Side-chain changes in an antibody Fv modelled against UPF0122 protein MYPE4850

The target was the UPF0122 protein MYPE4850 from Malacoplasma penetrans, or possibly one domain of it. Its site was largely helical and joined segments from near both ends of the chain, with charged side chains set among hydrophobic ones. The structures and outcomes described here were all computed, not measured, and real binding may differ.

Target sequence: MKELDLSQISLLIDFYGNLLTDKQLQNLIDYYFNDLSLSEIAANNNVSRTAIHDSIKKSKNELEQFENKLKFIYRFNLRKEIYKQIKDNNLLDQLLETEVEQLWKTK

Starting Fv: VH: QVQLVQSGAEVKKPGASVKVSCKASGYTSVFDYFHWVRQAPGQGLEWMGRIYVMLDYTKYAPRLQDRVTMTRDTSTSTVYMELSSLRSEDTAVYYCARLHRYRHDYWGQGTTVTVSS VL: DVVMTQSPLSLPVTLGQPASISCKSSQSLVNFLGYTKLNWFQQRPGQSPRRLIYWASNRASGVPDRFSGSGSGTDFTLKISRVEAEDVGVYYCMQSVQTPYTFGQGTRLEIK

Co-folded model of the target and the binder:
């Protein structure tokens, strides 16, 4: 389960985490970044260990499917290499603002 | 839980340098800048600069740019702030912060630097 | 540099009553995307700062709804609808529209 590169799952969450339910996302964060076991997460949520395992697996597959179809991470990595060549810091600041701007926060 | 853990307190003489570390643990985002902010005793907050770790891209407050250097070590998830030619007015608590526009901000516990003769 | 001016600098408040803090900037805080880059921070005694408000009026995650921000352009307000004991501390506005980022002088909120 944890053999996926932590940098890979972090990128998937950065680009696509807001497409998951809050519970799906919290379970991923608890497992991969808060060092909780499947059993600990299950206890905290009053569900079986198998249910948490299946939730994490499903959520990870959904994130991977989003990237397979949308390529936001792939395209970001291409742009990142171009950004390294930009010498105009004002232009670079504006471009980075468009990459990191939060568009999904409010309802 | 994400934490930023800073190196311990330092006592320095005028003219010396100090290097403060800030180690990130837990979930981090590629969209975050790491900032350094200091606070002299009884005073307000002063922004010192920022580093975008993914590109090793820094910006410093102009008042400090000749004396401050911010660096990163991606293998240890650590950022550093080095301030040279220390003066008594550099006595302060130095904070690192990872600011995220989408999620929680995180702040280090602060590092007290005392500059005295 | 963008100058941020807070008032009042000291704010004694009775528990359960509202509090209001003003922040004025020497220039517009609206960036090229149309976002107003005004932040409010709280620093409780002996603690690191914590962001309460970003984009002038958006509460950060985990911030109680008794905190609200308003304003546009150069004139901004932080309000606490009902002050609680845990709200004691110093409040700072900060602009992040251009470097160097700059803070107001701070407003010390105390229970009288």
């Amino acid at each position: 389960m944890k053999e996926l590169d932590l940098s890979q799952i972090s990128l998937l969450i950065d680009f696509y985490g807001n497409l998951l339910t809050d519970k799906q996302l919290q379970n991923l964060i608890d497992y991969y970044f808060n060092d909780l076991s499947l059993s600990e997460i299950a206890a905290n949520n009053n569900v079986s260990r198998t249910a948490i395992h299946d939730s994490i697996k499903k959520s990870k597959n959904e994130l991977e499917q989003f990237e397979n179809k949308l390529k936001f991470i792939y395209r970001f990595n291409l742009r990142k290499e171009i950004y390294k060549q930009i010498k105009d810091n004002n232009l670079l600041d504006q471009l980075l603002e468009t990459e990191v701007e939060q568009l999904w926060k409010t309802k | 839980q994400v934490q930023l853990v800073q190196s311990g307190a330092e006592v320095k003489k005028p003219g010396a340098s100090v290097k403060v570390s800030c180690k990130a643990s837990g979930y981090t985002s590629v969209f975050d800048y790491f900032h350094w902010v200091r606070q002299a005793p009884g005073q307000g907050l002063e922004w010192m600069g920022r580093i975008y770790v993914m590109l090793d891209y820094t910006k410093y407050a102009p008042r400090l740019q000749d004396r401050v250097t911010m660096t990163r070590d991606t293998s240890t998830s650590t950022v550093y702030m080095e301030l040279s030619s220390l003066r008594s007015e550099d006595t302060a608590v130095y904070y690192c912060a990872r600011l995220h526009r989408y999620r929680h901000d995180y702040w280090g516990q602060g590092t007290t630097v005392t500059v005295s003769s | 540099d963008v100058v941020m001016t807070q008032s009042p600098l000291s704010l004694p408040v009775t528990l359960g009553q509202p509090a209001s803090i003003s922040c004025k900037s020497s220039q517009s805080l609206v960036n090229f995307l149309g976002y107003t880059k005004l932040n409010w921070f709280q620093q409780r005694p002996g603690q690191s700062p914590r962001r309460l408000i970003y984009w002038a009026s958006n509460r950060a995650s985990g911030v109680p709804d008794r905190f609200s921000g308003s304003g546009s352009g150069t004139d901004f307000t932080l309000k606490i609808s009902r002050v609680e004991a845990e709200d004691v501390g110093v409040y700072y506005c900060m602009q992040s529209v251009q470097t160097p980022y700059t803070f107001g002088q701070g407003t010390r909120l105390e229970i009288k």

Binder residues are marked HC (heavy chain) or LC (light chain), and residues without a prefix belong to the target. Numbering is sequential along each chain and follows no antibody scheme.

In the starting model, CDR-H1 gathered around D14, which formed hydrogen bonds with HC Y27, HC S29 and the backbone of HC V30. HC F31 lay against D14, F15, E99 and V100. In CDR-H2, HC Y52, HC L55 and HC Y57 shared L96, while HC R50 and HC K59 formed salt bridges with D93. The light chain met E97 through a hydrogen bond from LC N31 and a salt bridge from LC K37. Each round was built on and compared with the baseline, meaning the best design up to that point.

Round 1. HC M54G, HC R103K and LC T99S were made together, and the predicted effect was probably negative. In CDR-H2, glycine gave up nearly all of the methionine's contact with K80. In CDR-H3, the arginine had rested against L25, whereas the lysine formed a salt bridge with D14. LC position 99, in CDR-L3, had no persistent target contact with either side chain. Elsewhere, HC F31 gained contact with F76 and HC L55 lost K84. This round alone could not assign the outcome to any one change, and none was kept.

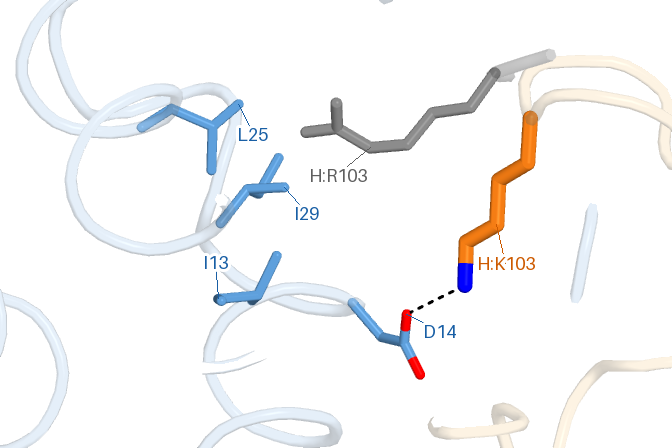
HC R103K is shown with I13, D14, L25 and I29, with the old side chain in gray, the new one in orange and target residues in blue. The close-ups each come from a single predicted structure, whose polar contacts are dashed; a bond that most other predictions lack is treated as absent in the text.

Round 2. HC M54G alone ranked about level with the baseline. Contact between this position and K80 again all but vanished, while HC H100 gained packing against V100 and a hydrogen bond to E101. The methionine's contact therefore seemed either minor or easily offset, and its removal alone did not account for round 1. Methionine was retained.

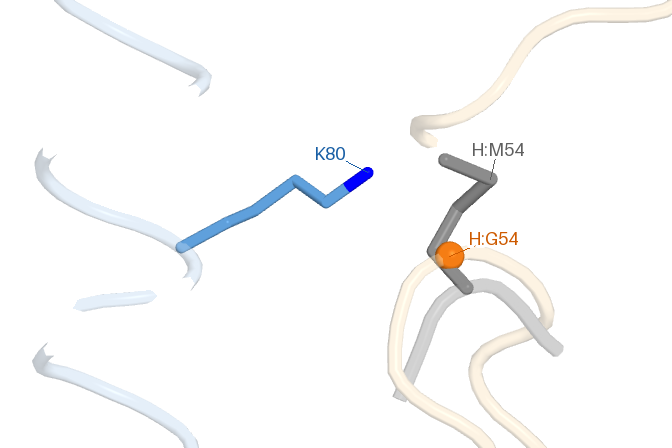
HC M54G is shown beside target residue K80.

Round 3. HC Y27E, in CDR-H1, had an essentially neutral predicted effect. The tyrosine had lain across S10, I13 and F33 and hydrogen-bonded to D14. Glutamate kept the contact with F33 and hydrogen-bonded to S10 instead, and HC Q1 gained a backbone hydrogen bond with F33. The new polar contacts may have compensated for the loss of the ring. The change was not carried forward.

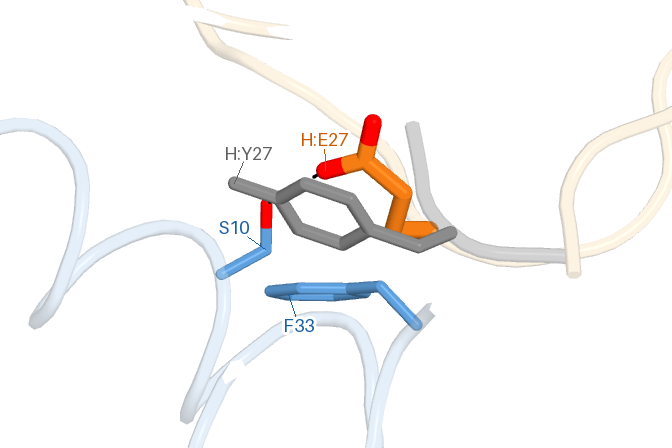
HC Y27E is shown with S10 and F33, with the old binder overlaid on the new pose.

Round 4. With LC N31D, in CDR-L1, the modelled interface deteriorated. The asparagine amide had hydrogen-bonded to E97. Aspartate is similar in size but cannot ordinarily donate that bond, and it placed a negative charge beside the glutamate. The binder shifted, with HC F31 leaving V100 for E101 and Q102, and HC M54 losing K80. Exchanging a hydrogen bond for repulsion was the likely cause, and asparagine stayed.

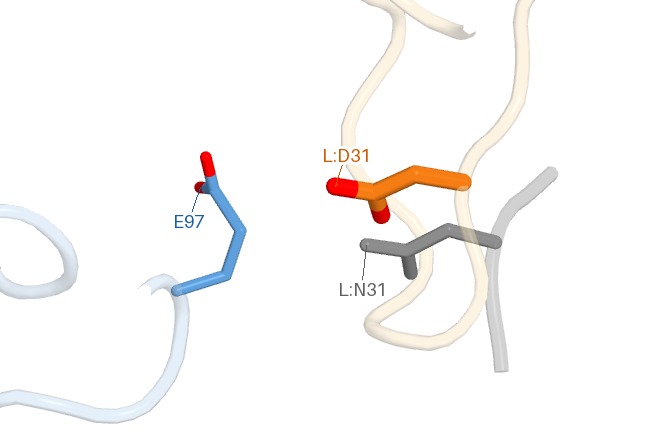
LC N31D is shown beside target residue E97.

Round 5. HC V30N, in CDR-H1, was comparable to the baseline by the score. Asparagine preserved the valine's packing against L11 and D14 and its backbone hydrogen bond to D14, and added side-chain hydrogen bonds to S10 and D14. The pose also moved, and CDR-H2 lost contacts with K80, K84 and the backbone of N89. Gains in one loop may have been cancelled by losses in another. The baseline was unchanged.

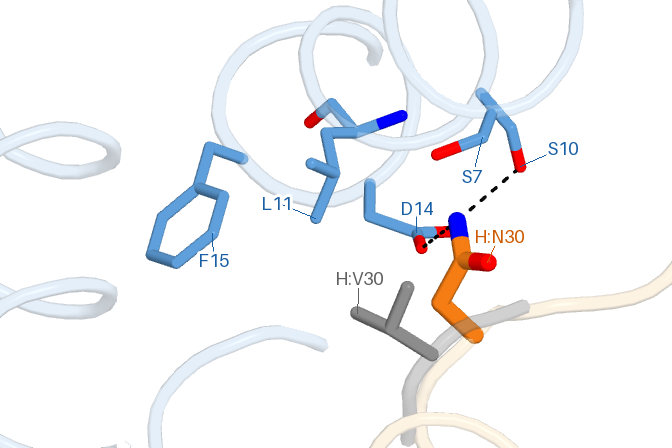
HC V30N is shown among S7, S10, L11, D14 and F15.

Round 6. HC T28F, also in CDR-H1, left predicted binding about the same. The threonine's backbone had hydrogen-bonded to S10, whereas phenylalanine only grazed S10 and D14. As the binder repositioned, HC V30 traded L11 for F15, and HC Y52 reached V100. The large ring apparently found no surface to bury itself against, and it was not adopted.

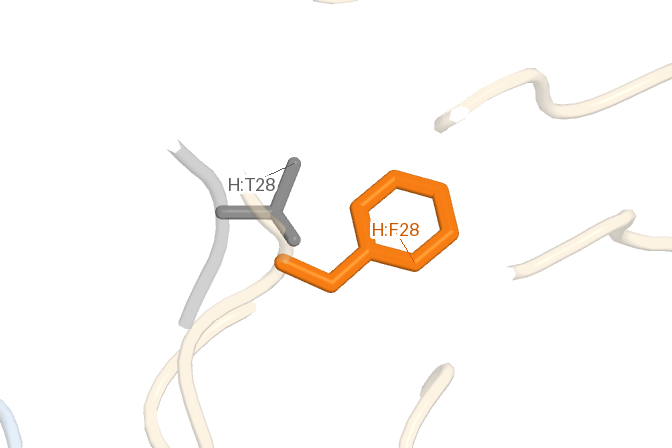
HC T28F is shown with no target residue near enough to be drawn.

Round 7. The design carrying HC R103Y, in CDR-H3, was predicted to bind more tightly. The arginine had touched L25, but the tyrosine made no lasting contact with the target, so the contacts did not explain the result. Removing a positive charge, which the lysine of round 1 had preserved, may have helped, as may an effect on the shape of the loop. This design became the baseline.

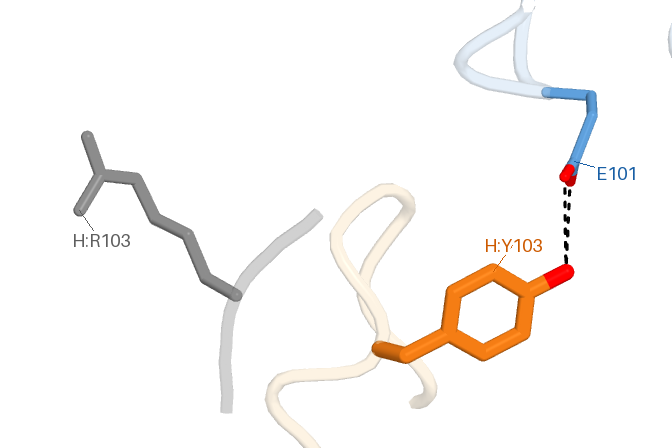
HC R103Y is shown with E101, with the old binder overlaid on the new pose.

Round 8. HC Y27V ranked worse. In this baseline the tyrosine lay against S10, I13, D14 and F33 and hydrogen-bonded to D14, while valine reached only L6 and F33. Contacts between the HC N-terminus and F33 and N34 also rearranged. Since glutamate had been tolerated in round 3, the position seemed to need a side chain long and polar enough to hydrogen-bond to S10 or D14, though not necessarily a ring. Tyrosine was retained.

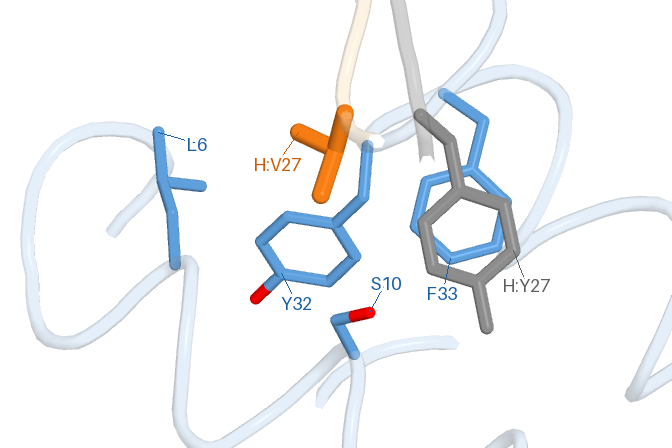
HC Y27V is shown with L6, S10, Y32 and F33, with the old binder overlaid on the new pose.

Round 9. With HC M54E, the modelled interface improved. Glutamate lay against K80 as methionine had, and also formed a salt bridge with it. Its methylene groups can pack along a lysine while its carboxylate pairs with the amino group. Because glycine had made little difference here, the charge pair was the likely source of the gain. HC M54E joined HC R103Y in the baseline.

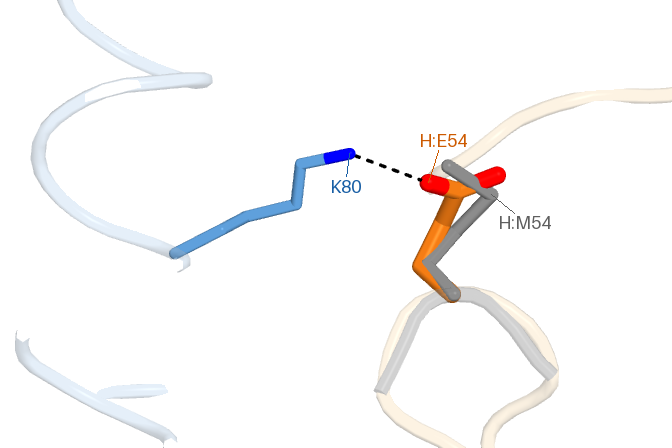
HC M54E is shown beside target residue K80.

Round 10. HC R101L, in CDR-H3, made no clear difference to the ranking. In the current baseline the arginine hydrogen-bonded to the backbone of D14 and leaned on W104, and leucine kept only the contact with W104. HC F31 and HC H100 gained packing against L103 and W104, respectively, while LC W55 lost a hydrogen bond to E101. The arginine's hydrogen bond appeared dispensable, but the change was not kept.

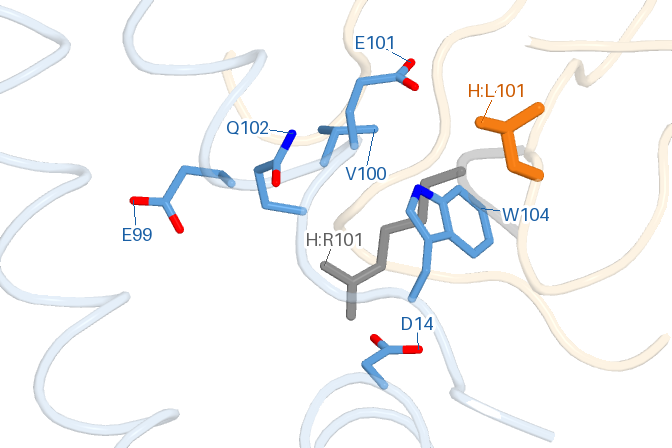
HC R101L is shown with D14, E99, V100, E101, Q102 and W104.

Round 11. The predicted effect of LC Y35K, in CDR-L1, was roughly neutral. The tyrosine had contacted E101, L103 and K107, whereas lysine settled against K105, bringing two positive charges together. HC F31 meanwhile gained L103 and W104. Those contacts may have offset the repulsion, or the flexible lysines may have accommodated it. The baseline stood.

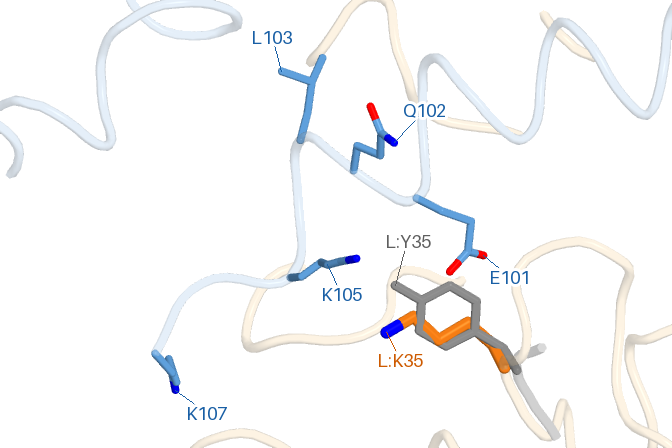
LC Y35K is shown with E101, Q102, L103, K105 and K107.

Round 12. HC R101G was on a par with the baseline by the score. Glycine lost the hydrogen bond to the D14 backbone and scarcely reached W104, although HC F31 picked up L103 and W104. Together with round 10, this suggested that the interface depended little on the side chain at HC position 101. Arginine remained.

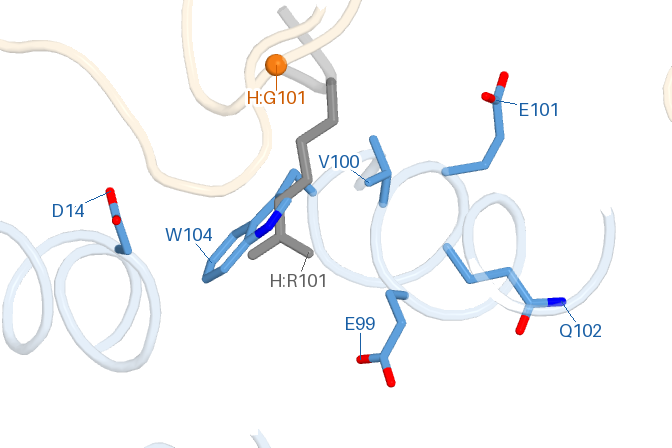
HC R101G is shown with D14, E99, V100, E101, Q102 and W104.

Round 13. HC Y52F, HC Y102P and LC Y35H were made together, and the design was slightly superior by the score. In CDR-H2, phenylalanine lay against L96 as tyrosine had, so that contact did not require the hydroxyl. In CDR-H3, proline gave up the tyrosine's contacts with Q102 and W104. In CDR-L1, histidine replaced packing against E101, L103 and K107 with a hydrogen bond to E101. The new bond, a stiffer loop or a less polar ring could each have contributed, but none was tested alone. All three changes entered the baseline.

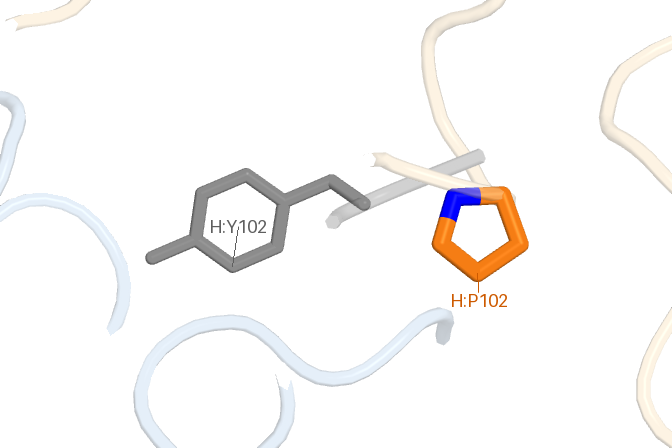
HC Y102P is shown with the old binder overlaid on the new pose and no target residue near enough to be drawn.

Round 14. LC H35E ranked about the same as the baseline. The hydrogen bond to E101 was lost, and the new carboxylate sat near both E97 and E101, while CDR-H1 gained contacts with D14, F15 and K105. As in round 11, this position tolerated a nearby like charge, in contrast to LC position 31. The result also cast doubt on the histidine's hydrogen bond as the explanation for round 13. Histidine was retained.

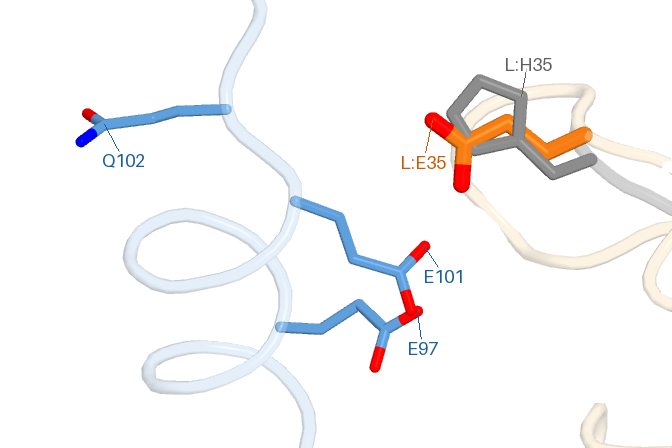
LC H35E is shown with E97, E101 and Q102.

The best design overall was that of round 13, which carried HC Y52F, HC M54E, HC Y102P, HC R103Y and LC Y35H. It ranked far better than the starting Fv, and its interface was predicted with moderate confidence. In this model HC Y103 lay against T106, a contact not seen when the change was first made.

Final Fv: VH: QVQLVQSGAEVKKPGASVKVSCKASGYTSVFDYFHWVRQAPGQGLEWMGRIFVELDYTKYAPRLQDRVTMTRDTSTSTVYMELSSLRSEDTAVYYCARLHRPYHDYWGQGTTVTVSS VL: DVVMTQSPLSLPVTLGQPASISCKSSQSLVNFLGHTKLNWFQQRPGQSPRRLIYWASNRASGVPDRFSGSGSGTDFTLKISRVEAEDVGVYYCMQSVQTPYTFGQGTRLEIK

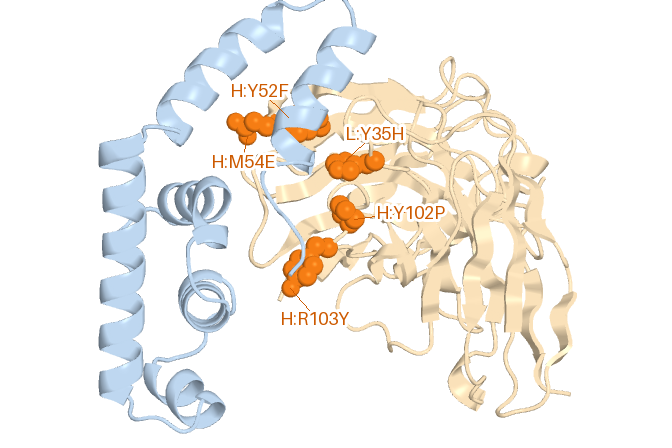
The final complex is shown with the target in pale blue, the binder in pale orange and the side chains that differ from the start as orange spheres.

Overall, the predictions favored a binder that paired the target's charged residues and covered the hydrophobic ones between them. The clearest preferences were for an acidic side chain at HC 54 facing K80, a neutral hydrogen-bond donor at LC 31 facing E97, and a long, hydrogen-bonding side chain at HC 27 near S10 and D14. Tyrosine was favored over arginine at HC 103, for reasons that remained unclear. The modelled interface also rested on residues that were never varied: aromatic HC F31 against F15, F76 and V100, HC L55 and HC Y57 around L96, basic HC R50 and HC K59 at D93, and LC K37 at E97 and E101. HC 101 and LC 35 accepted very different side chains, and neither extra bulk at HC 28 nor extra hydrogen bonds at HC 30 brought a gain. The predictions argued against an acid at LC 31 and a short hydrophobic side chain at HC 27.